A binder to the regulatory protein RecX faced a mixed chemical problem. The site, mostly helical with adjoining loops, set positively charged arginines beside tryptophans, a tyrosine and small alanines, so a partner had to accommodate both charge and nonpolar surface. The starting design was a 64-residue minibinder that approached it with two helices. All structures and outcomes here were computed predictions, untested by experiment.

Target sequence: MIDGMADPRVQVRDKALSLLVRREHSRGELQEKLIQRGFKRSLVDQVLDELCARNELSDVRYAQALISHRAKAGYGPAYIRQELRKRNVAPEIIDSLLVEVEVSWIEIASAKHSSRFPDPVIQDYRDWARRASYLQRRGFDTDTICQVLGEWQSPG

Starting binder: QKLTQDEIVEAFLDIMDKFHEEAKKNGGPEDAREFMQILFYGFLALMRLLIELSSKEFFEKEEQ

Computed backbone of the complex, before any changes:
Amino acid sequence: MIDGMADPRVQVRDKALSLLVRREHSRGELQEKLIQRGFKRSLVDQVLDELCARNELSDVRYAQALISHRAKAGYGPAYIRQELRKRNVAPEIIDSLLVEVEVSWIEIASAKHSSRFPDPVIQDYRDWARRASYLQRRGFDTDTICQVLGEWQSPG
Amino acid sequence: QKLTQDEIVEAFLDIMDKFHEEAKKNGGPEDAREFMQILFYGFLALMRLLIELSSKEFFEKEEQ
Repeated sequence: MIDGMADPRVQVRDKALSLLVRREHSRGELQEKLIQRGFKRSLVDQVLDELCARNELSDVRYAQALISHRAKAGYGPAYIRQELRKRNVAPEIIDSLLVEVEVSWIEIASAKHSSRFPDPVIQDYRDWARRASYLQRRGFDTDTICQVLGEWQSPG
Repeated sequence: QKLTQDEIVEAFLDIMDKFHEEAKKNGGPEDAREFMQILFYGFLALMRLLIELSSKEFFEKEEQ
């Protein structure tokens, strides 16, 4: 016997809202979580469209929150861009928000570099390369890396 | 066995050392230095791409 109170659409909406109360989600992330819980994709999409129309679900707010959080954690724009892409945030939103954010990527990269490599003296080209590789993996671009570390150091 | 990101960097730098030594035998150090810079920046771009591809499935499922 089917539970007469278990409307699948209400169940999807209630679960989506419970997740959103805890933090912002992208539409893509929320969709994936709901599908993983066994809800049908077509029903999930209907509910998420309604939540977007009510501004209860917003890729812009999600992206703003993620950018702020990851920048504070010492990640650069390339890392953040990819994370937002994995959550299916539209490229136009990502590009606009990364241009608008008022952070100094050089200062963030410099702070993270100092934390990871306490000795400010770069010993040789291999040391420079290790530091550059670290900053690259955190998502900082070549221009930022060179401003923090200086230009490429050739082997002797 | 799976290499760490740091081990991959060290392996690439070992290759660059070998290239530098061979380039000294065949040409001036200046040509080798410029080419090594190109190789290293190319390596960084490739490493970033490979890390993103290899971890794509794991990162998309880490939160509940």

Each mutant was made from, and compared with, the best design so far. Mutations always refer to binder residues.

## Mutant 1

The model indicated that D6P, E10Q, D17M and R48K greatly weakened the interface, leaving no reliable pose. On helix 1, D6 had formed a salt bridge with target R137, E10 with R126 and R130, and D17 with R126. R48, on helix 2, had only grazed the target. Removing these negative charges opposite the arginines was a likely cause, although proline could also have disturbed the helix.

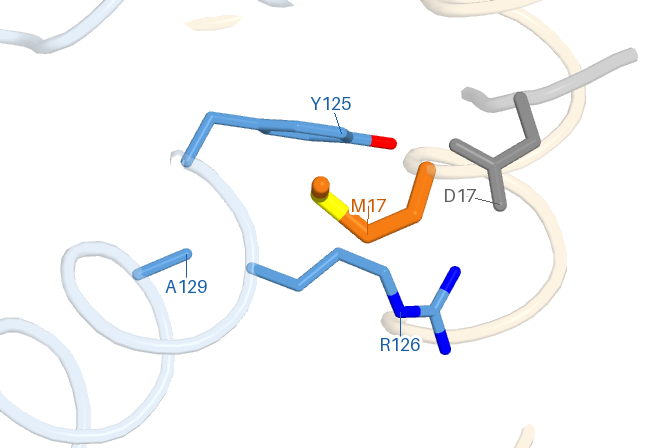
D17M, overlaid on the earlier pose, near target Y125, R126 and A129, with the old side chain gray, the new one orange and target residues blue. In every panel, a dashed line is a polar contact in that particular model; the description keeps to bonds found in a majority of the models.

## Mutant 2

Against the target, L13A with I51R made for a far worse predicted binder, which the model could not place with confidence. L13, on helix 1, had packed against target R126 and A129, and I51, on helix 2, against R137. Alanine may have left a gap, while arginine brought like charges together. Neither effect was isolated.

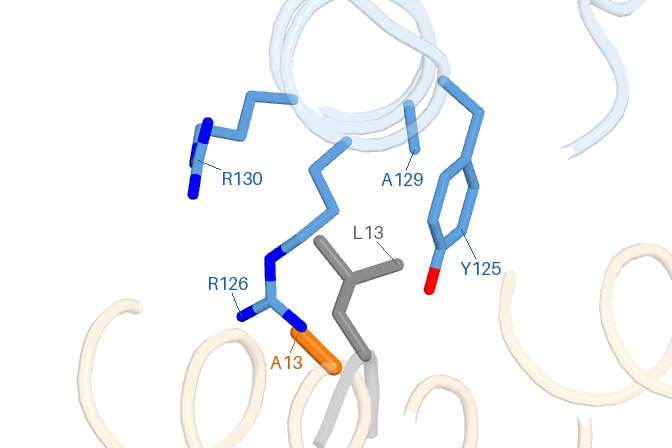
L13A, overlaid on the earlier pose, near target Y125, R126, A129 and R130.

## Mutant 3

The predicted consequence of V9I, R33H, I51V and Q64Y was weaker binding, with an uncertain pose. V9 had rested on target R130 and S133, R33 on S154, and I51 on R137, while the terminal Q64 had no lasting contact. Even modest changes of size can spoil packing, but the cause here remained unclear.

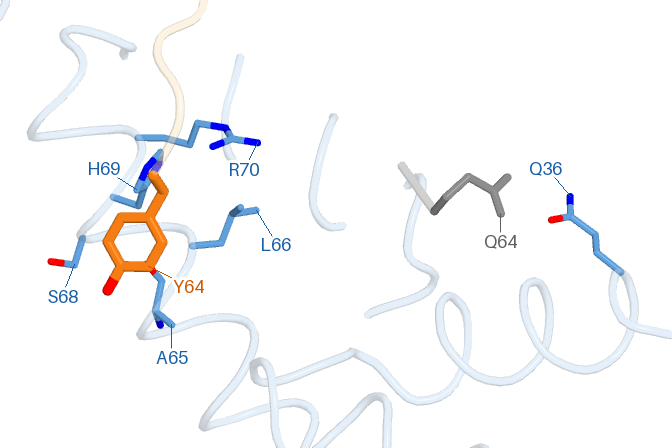
Q64Y, overlaid on the earlier pose, near target Q36, A65, L66, S68, H69 and R70.

## Mutant 4

Between the best design so far and the mutant carrying H20L, M36E, F40Y and E52M, the better predicted binder was the former. The mutant had no dependable placement. On helix 2, F40 had nestled among target W128, A129, A132 and W152, and M36 against Y125 and P155. Adding a hydroxyl and a charge to this nonpolar patch was plausibly costly. H20 and E52, which had touched target P155 and Q82 respectively, could also have mattered.

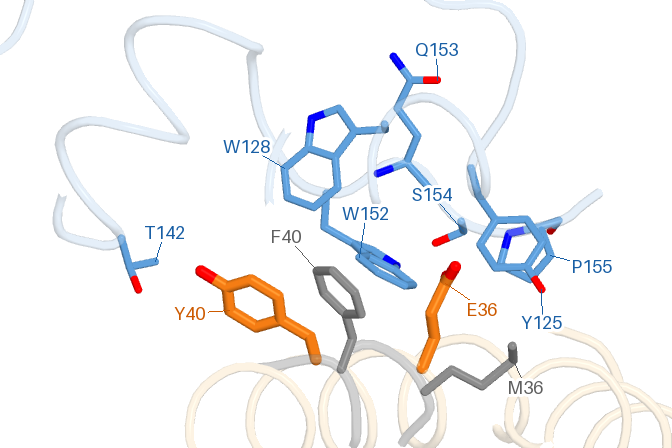
F40Y and M36E, overlaid on the earlier pose, near target Y125, W128, W152 and P155.

## Mutant 5

For D17Y with R48I, predicted binding fell sharply, and no convincing complex emerged. Besides its salt bridge with target R126, D17 had hydrogen-bonded to Y125 and packed against it. Tyrosine, like the earlier methionine, lacked the charge for that role. Since R48 had made only glancing contact, the lost aspartate seemed the likelier cause.

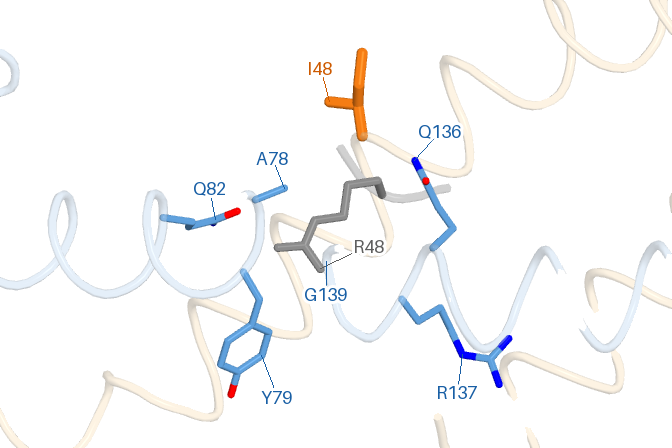
R48I, overlaid on the earlier pose, near target A78, Q82, Q136 and G139.

## Mutant 6

According to the model, D17Y, I51R, S55I and F59L severely weakened the interface, and the pose was unresolved. S55 and F59, in the binder's tail, had merely brushed target K86, with F59 also near R87. Losing the D17 pairing with target Y125 and R126 again offered an explanation, though I51R had also altered a contact with R137.

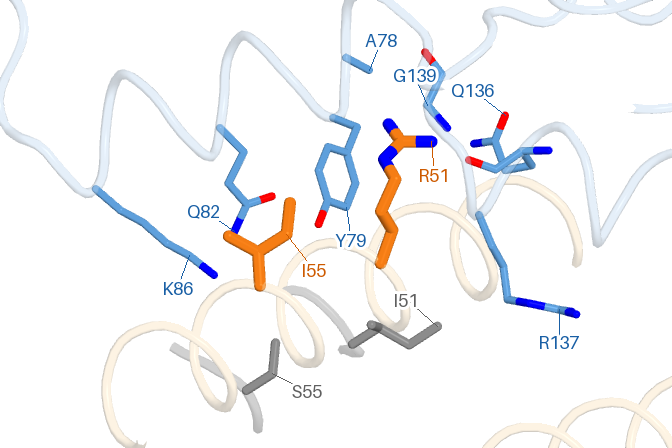
I51R and S55I, overlaid on the earlier pose, near target Q82, K86, Q136 and R137.

## Mutant 7

K24N with E63Q made for a worse predicted binder, whose position on the target was uncertain. Neither K24 on helix 1 nor E63 in the tail had touched the target consistently, so the contacts did not explain the result.

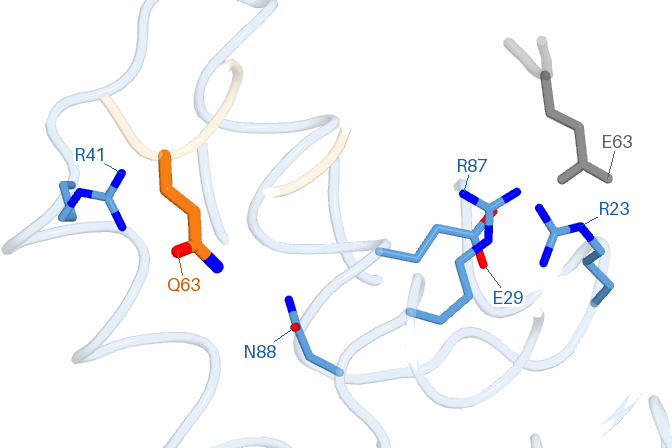
E63Q, overlaid on the earlier pose, near target R23, E29, R41, R87 and N88.

## Mutant 8

The computed consequence of E60K and E63D was roughly preserved binding. E60 had skimmed target R87, whereas K60 made no steady contact, and position 63 made none before or after. These tail positions apparently contributed little. The starting design was retained.

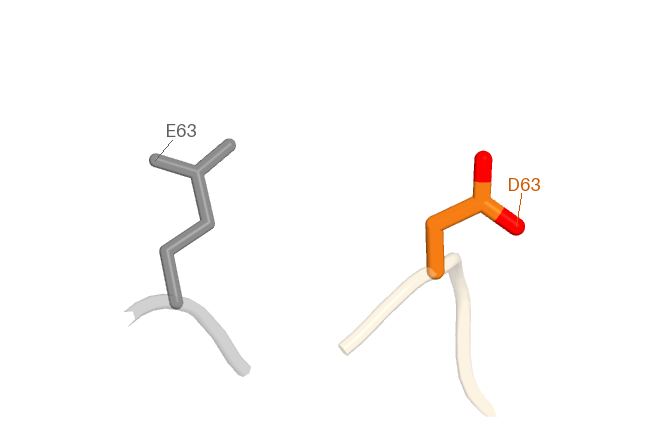
E63D, with the old binder overlaid on the new pose and no target residue close enough to draw.

## Mutant 9

Of the starting design and the mutant carrying R33K, Q37K, I51R and K56W, the better predicted binder was the mutant. R51 still packed against target R137 and added a hydrogen bond to Q136, which isoleucine's side chain could not offer. K33 and K37 kept the packing on target S154 and W152, while W56 grazed Q82 and R85. The pose shifted, and binder Q5 and M47 lost contacts with target R137.

The new hydrogen bond may have helped, but no mutation was isolated. I51R was evidently tolerable in this setting, which pointed toward its partners as the trouble in mutants 2 and 6. All four mutations were carried forward.

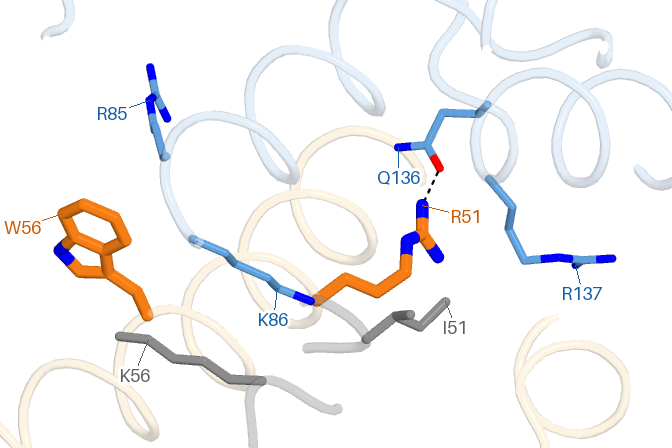
I51R and K56W near target R85, K86, Q136 and R137.

## Mutant 10

With D14N and L44Y, predicted binding dropped far below that of the best design so far, and no trustworthy pose remained. D14, on helix 1, had formed a salt bridge with target R126. L44, on helix 2, had packed on S133 and made a backbone hydrogen bond with Q136. Asparagine removed the charge, and tyrosine may have been too bulky.

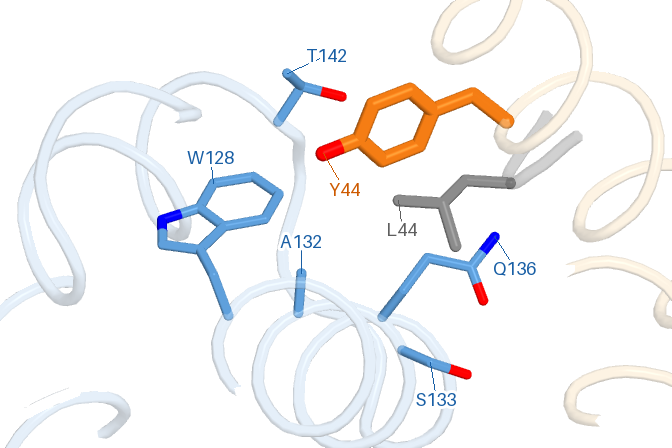
L44Y, overlaid on the earlier pose, near target W128, A132, S133, Q136 and T142.

## Mutant 11

The model suggested that H20Y with Y41K weakened the interface. Y20, on helix 1, packed on target P155 as histidine had. On helix 2, however, Y41 had lain against target W128 and T142, and lysine held neither contact. The pose shifted, and binder R48 lost its contacts with target Q136 and the F140 backbone. The missing aromatic ring at position 41 was the likelier cause.

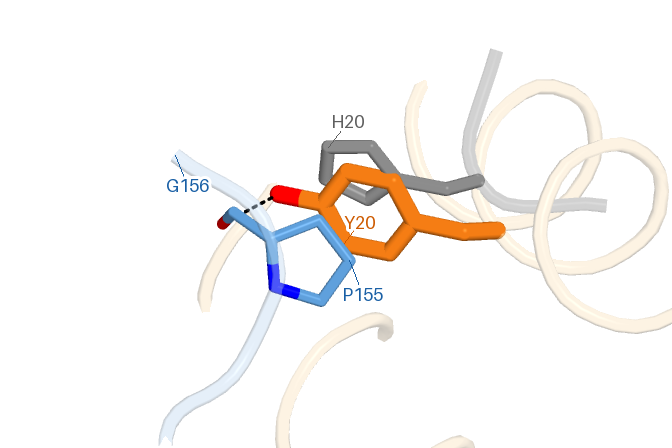
H20Y near target P155 and G156.

## Mutant 12

Against the target, K24R with M36K made for a much poorer predicted binder, with no settled pose. K24 had made no lasting contact, whereas M36 had packed on target P155. Both glutamate and lysine at position 36 had now accompanied a decline, suggesting that this spot disfavored charge of either sign.

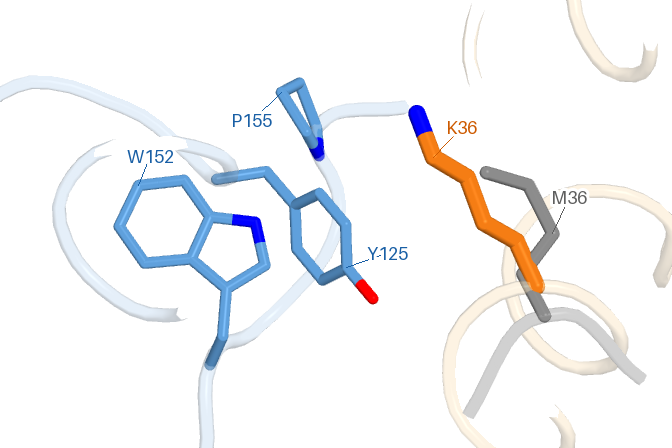
M36K near target Y125, W152 and P155.

## Mutant 13

The predicted consequence of L13F and E52L was greatly weakened binding, without a credible placement. L13 had fitted against target R126 and A129, with a backbone hydrogen bond to R126, and E52 had packed on Q82. Alanine and phenylalanine at position 13 had both appeared in poor mutants, hinting at a leucine-sized space, though neither was tried alone.

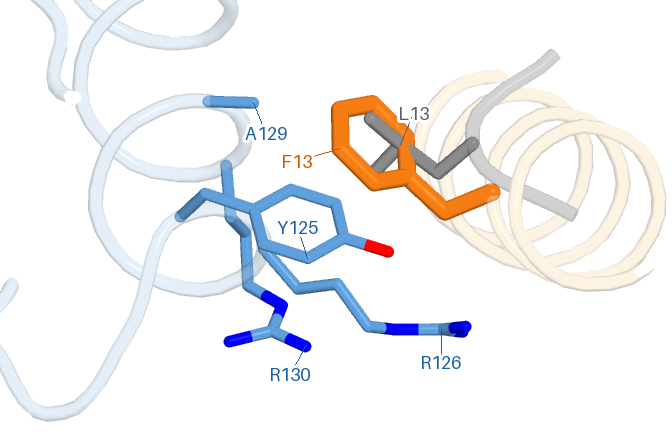
L13F near target Y125, R126, A129 and R130.

## Mutant 14

Between the best design so far and the mutant carrying H20Y and Q64D, the better predicted binder was the mutant. Y20 kept the contact with target P155, and position 64 still had no steady partner. As the pose shifted, binder K33 gained packing on P155 and a hydrogen bond to its backbone.

Aromatic rings pack well against proline, and the added negative charge might have suited this basic target, but their contributions could not be separated. The result also strengthened the case against Y41K in mutant 11. H20Y and Q64D were both carried forward.

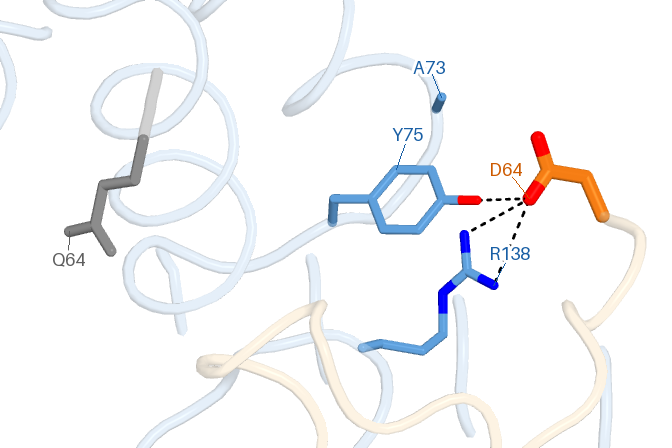
Q64D, with the old binder overlaid on the new pose, near target A73, Y75 and R138.

## Mutant 15

For P29E, R48A, S55L and E62V, predicted binding was essentially unchanged. Positions 29 and 55 had no steady contacts before or after. A48 barely reached target Q136, where arginine had packed, and V62 gave up the tail's salt bridge with R137. Binder L44 lost contacts with target S133 and Q136. Binder R51, perhaps compensating, traded its hydrogen bond to Q136 for one to that residue's backbone and gained packing on A78 and Q82. These mutations were not kept.

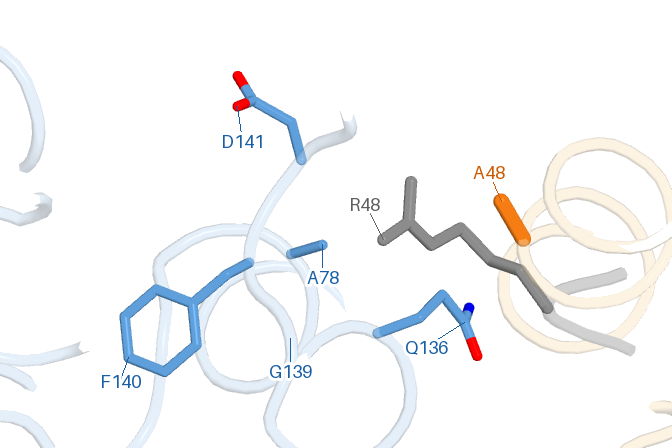
R48A near target A78, Q136, G139, F140 and D141.

## Mutant 16

In the model, M47F with E62N weakened the interface. F47, on helix 2, gained packing on target R137, while N62 lost the salt bridge to it. Binder R51 left target Q136 and R137 to hydrogen-bond with Q82, and binder Q5 regained its hydrogen bond to R137. Since mutant 15 had tolerated losing the same salt bridge, displacement of R51 by the new ring was a plausible explanation.

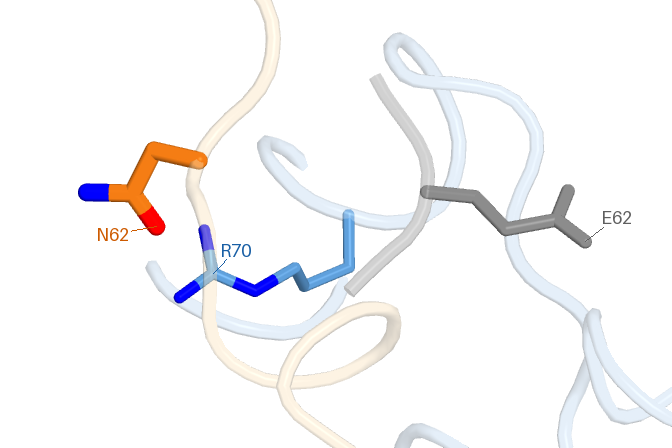
E62N, with the old binder overlaid on the new pose, near target R70.

## Mutant 17

D6W, L13W, M36K and F40Y made for a far worse predicted binder, which could not be positioned reliably. Tryptophans replaced D6, which had bridged target R116 and R137, and the closely packed L13. M36K and F40Y added polarity against the patch around target Y125, W128 and W152. Each position had figured in an earlier decline, so none could be singled out.

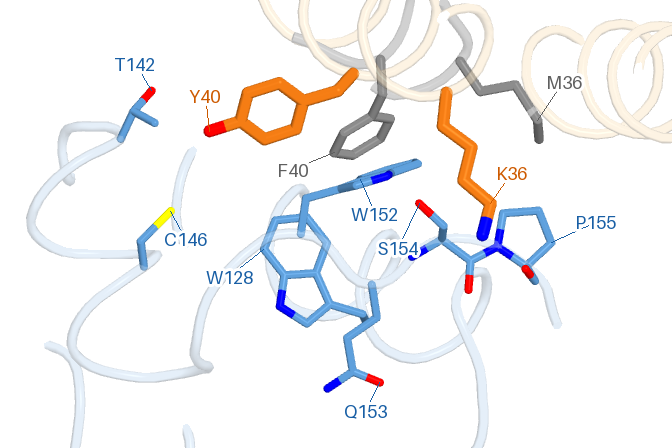
F40Y and M36K, overlaid on the earlier pose, near target W128, T142, W152 and P155.

## What the predictions favored

The best design overall was mutant 14, carrying H20Y, R33K, Q37K, I51R, K56W and Q64D. It was predicted to bind far better than the starting design, with a confidently modelled interface.

Final binder: QKLTQDEIVEAFLDIMDKFYEEAKKNGGPEDAKEFMKILFYGFLALMRLLRELSSWEFFEKEED

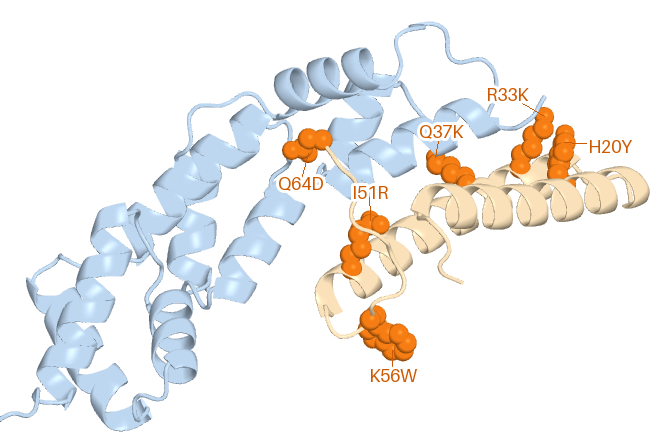
The final complex, with the target pale blue, the binder pale orange and side chains that differ from the start as orange spheres.

Because mutations came in groups, the preferences at individual positions were inferences. On helix 1, the predictions favored an acidic stripe of D6, E10, D14 and D17 facing target R116, R126, R130 and R137, with a medium-sized nonpolar residue, L13, against target A129. On helix 2, they favored uncharged packing: M36 on target Y125 and P155, F40 among W128, A129, A132 and W152, the Y41 ring on W128 and T142, and L44 on S133 and Q136.

At the edges, the favored design placed Y20 and K33 against target P155 and used long side chains able to both pack and hydrogen-bond, K33 at the P155 backbone and R51 at Q136. The tail was often more forgiving, though not uniformly. The predictions argued against neutralizing the acidic stripe, resizing L13, adding bulk at positions 44 or 47, and putting charge or extra polarity at positions 36, 40 and 41.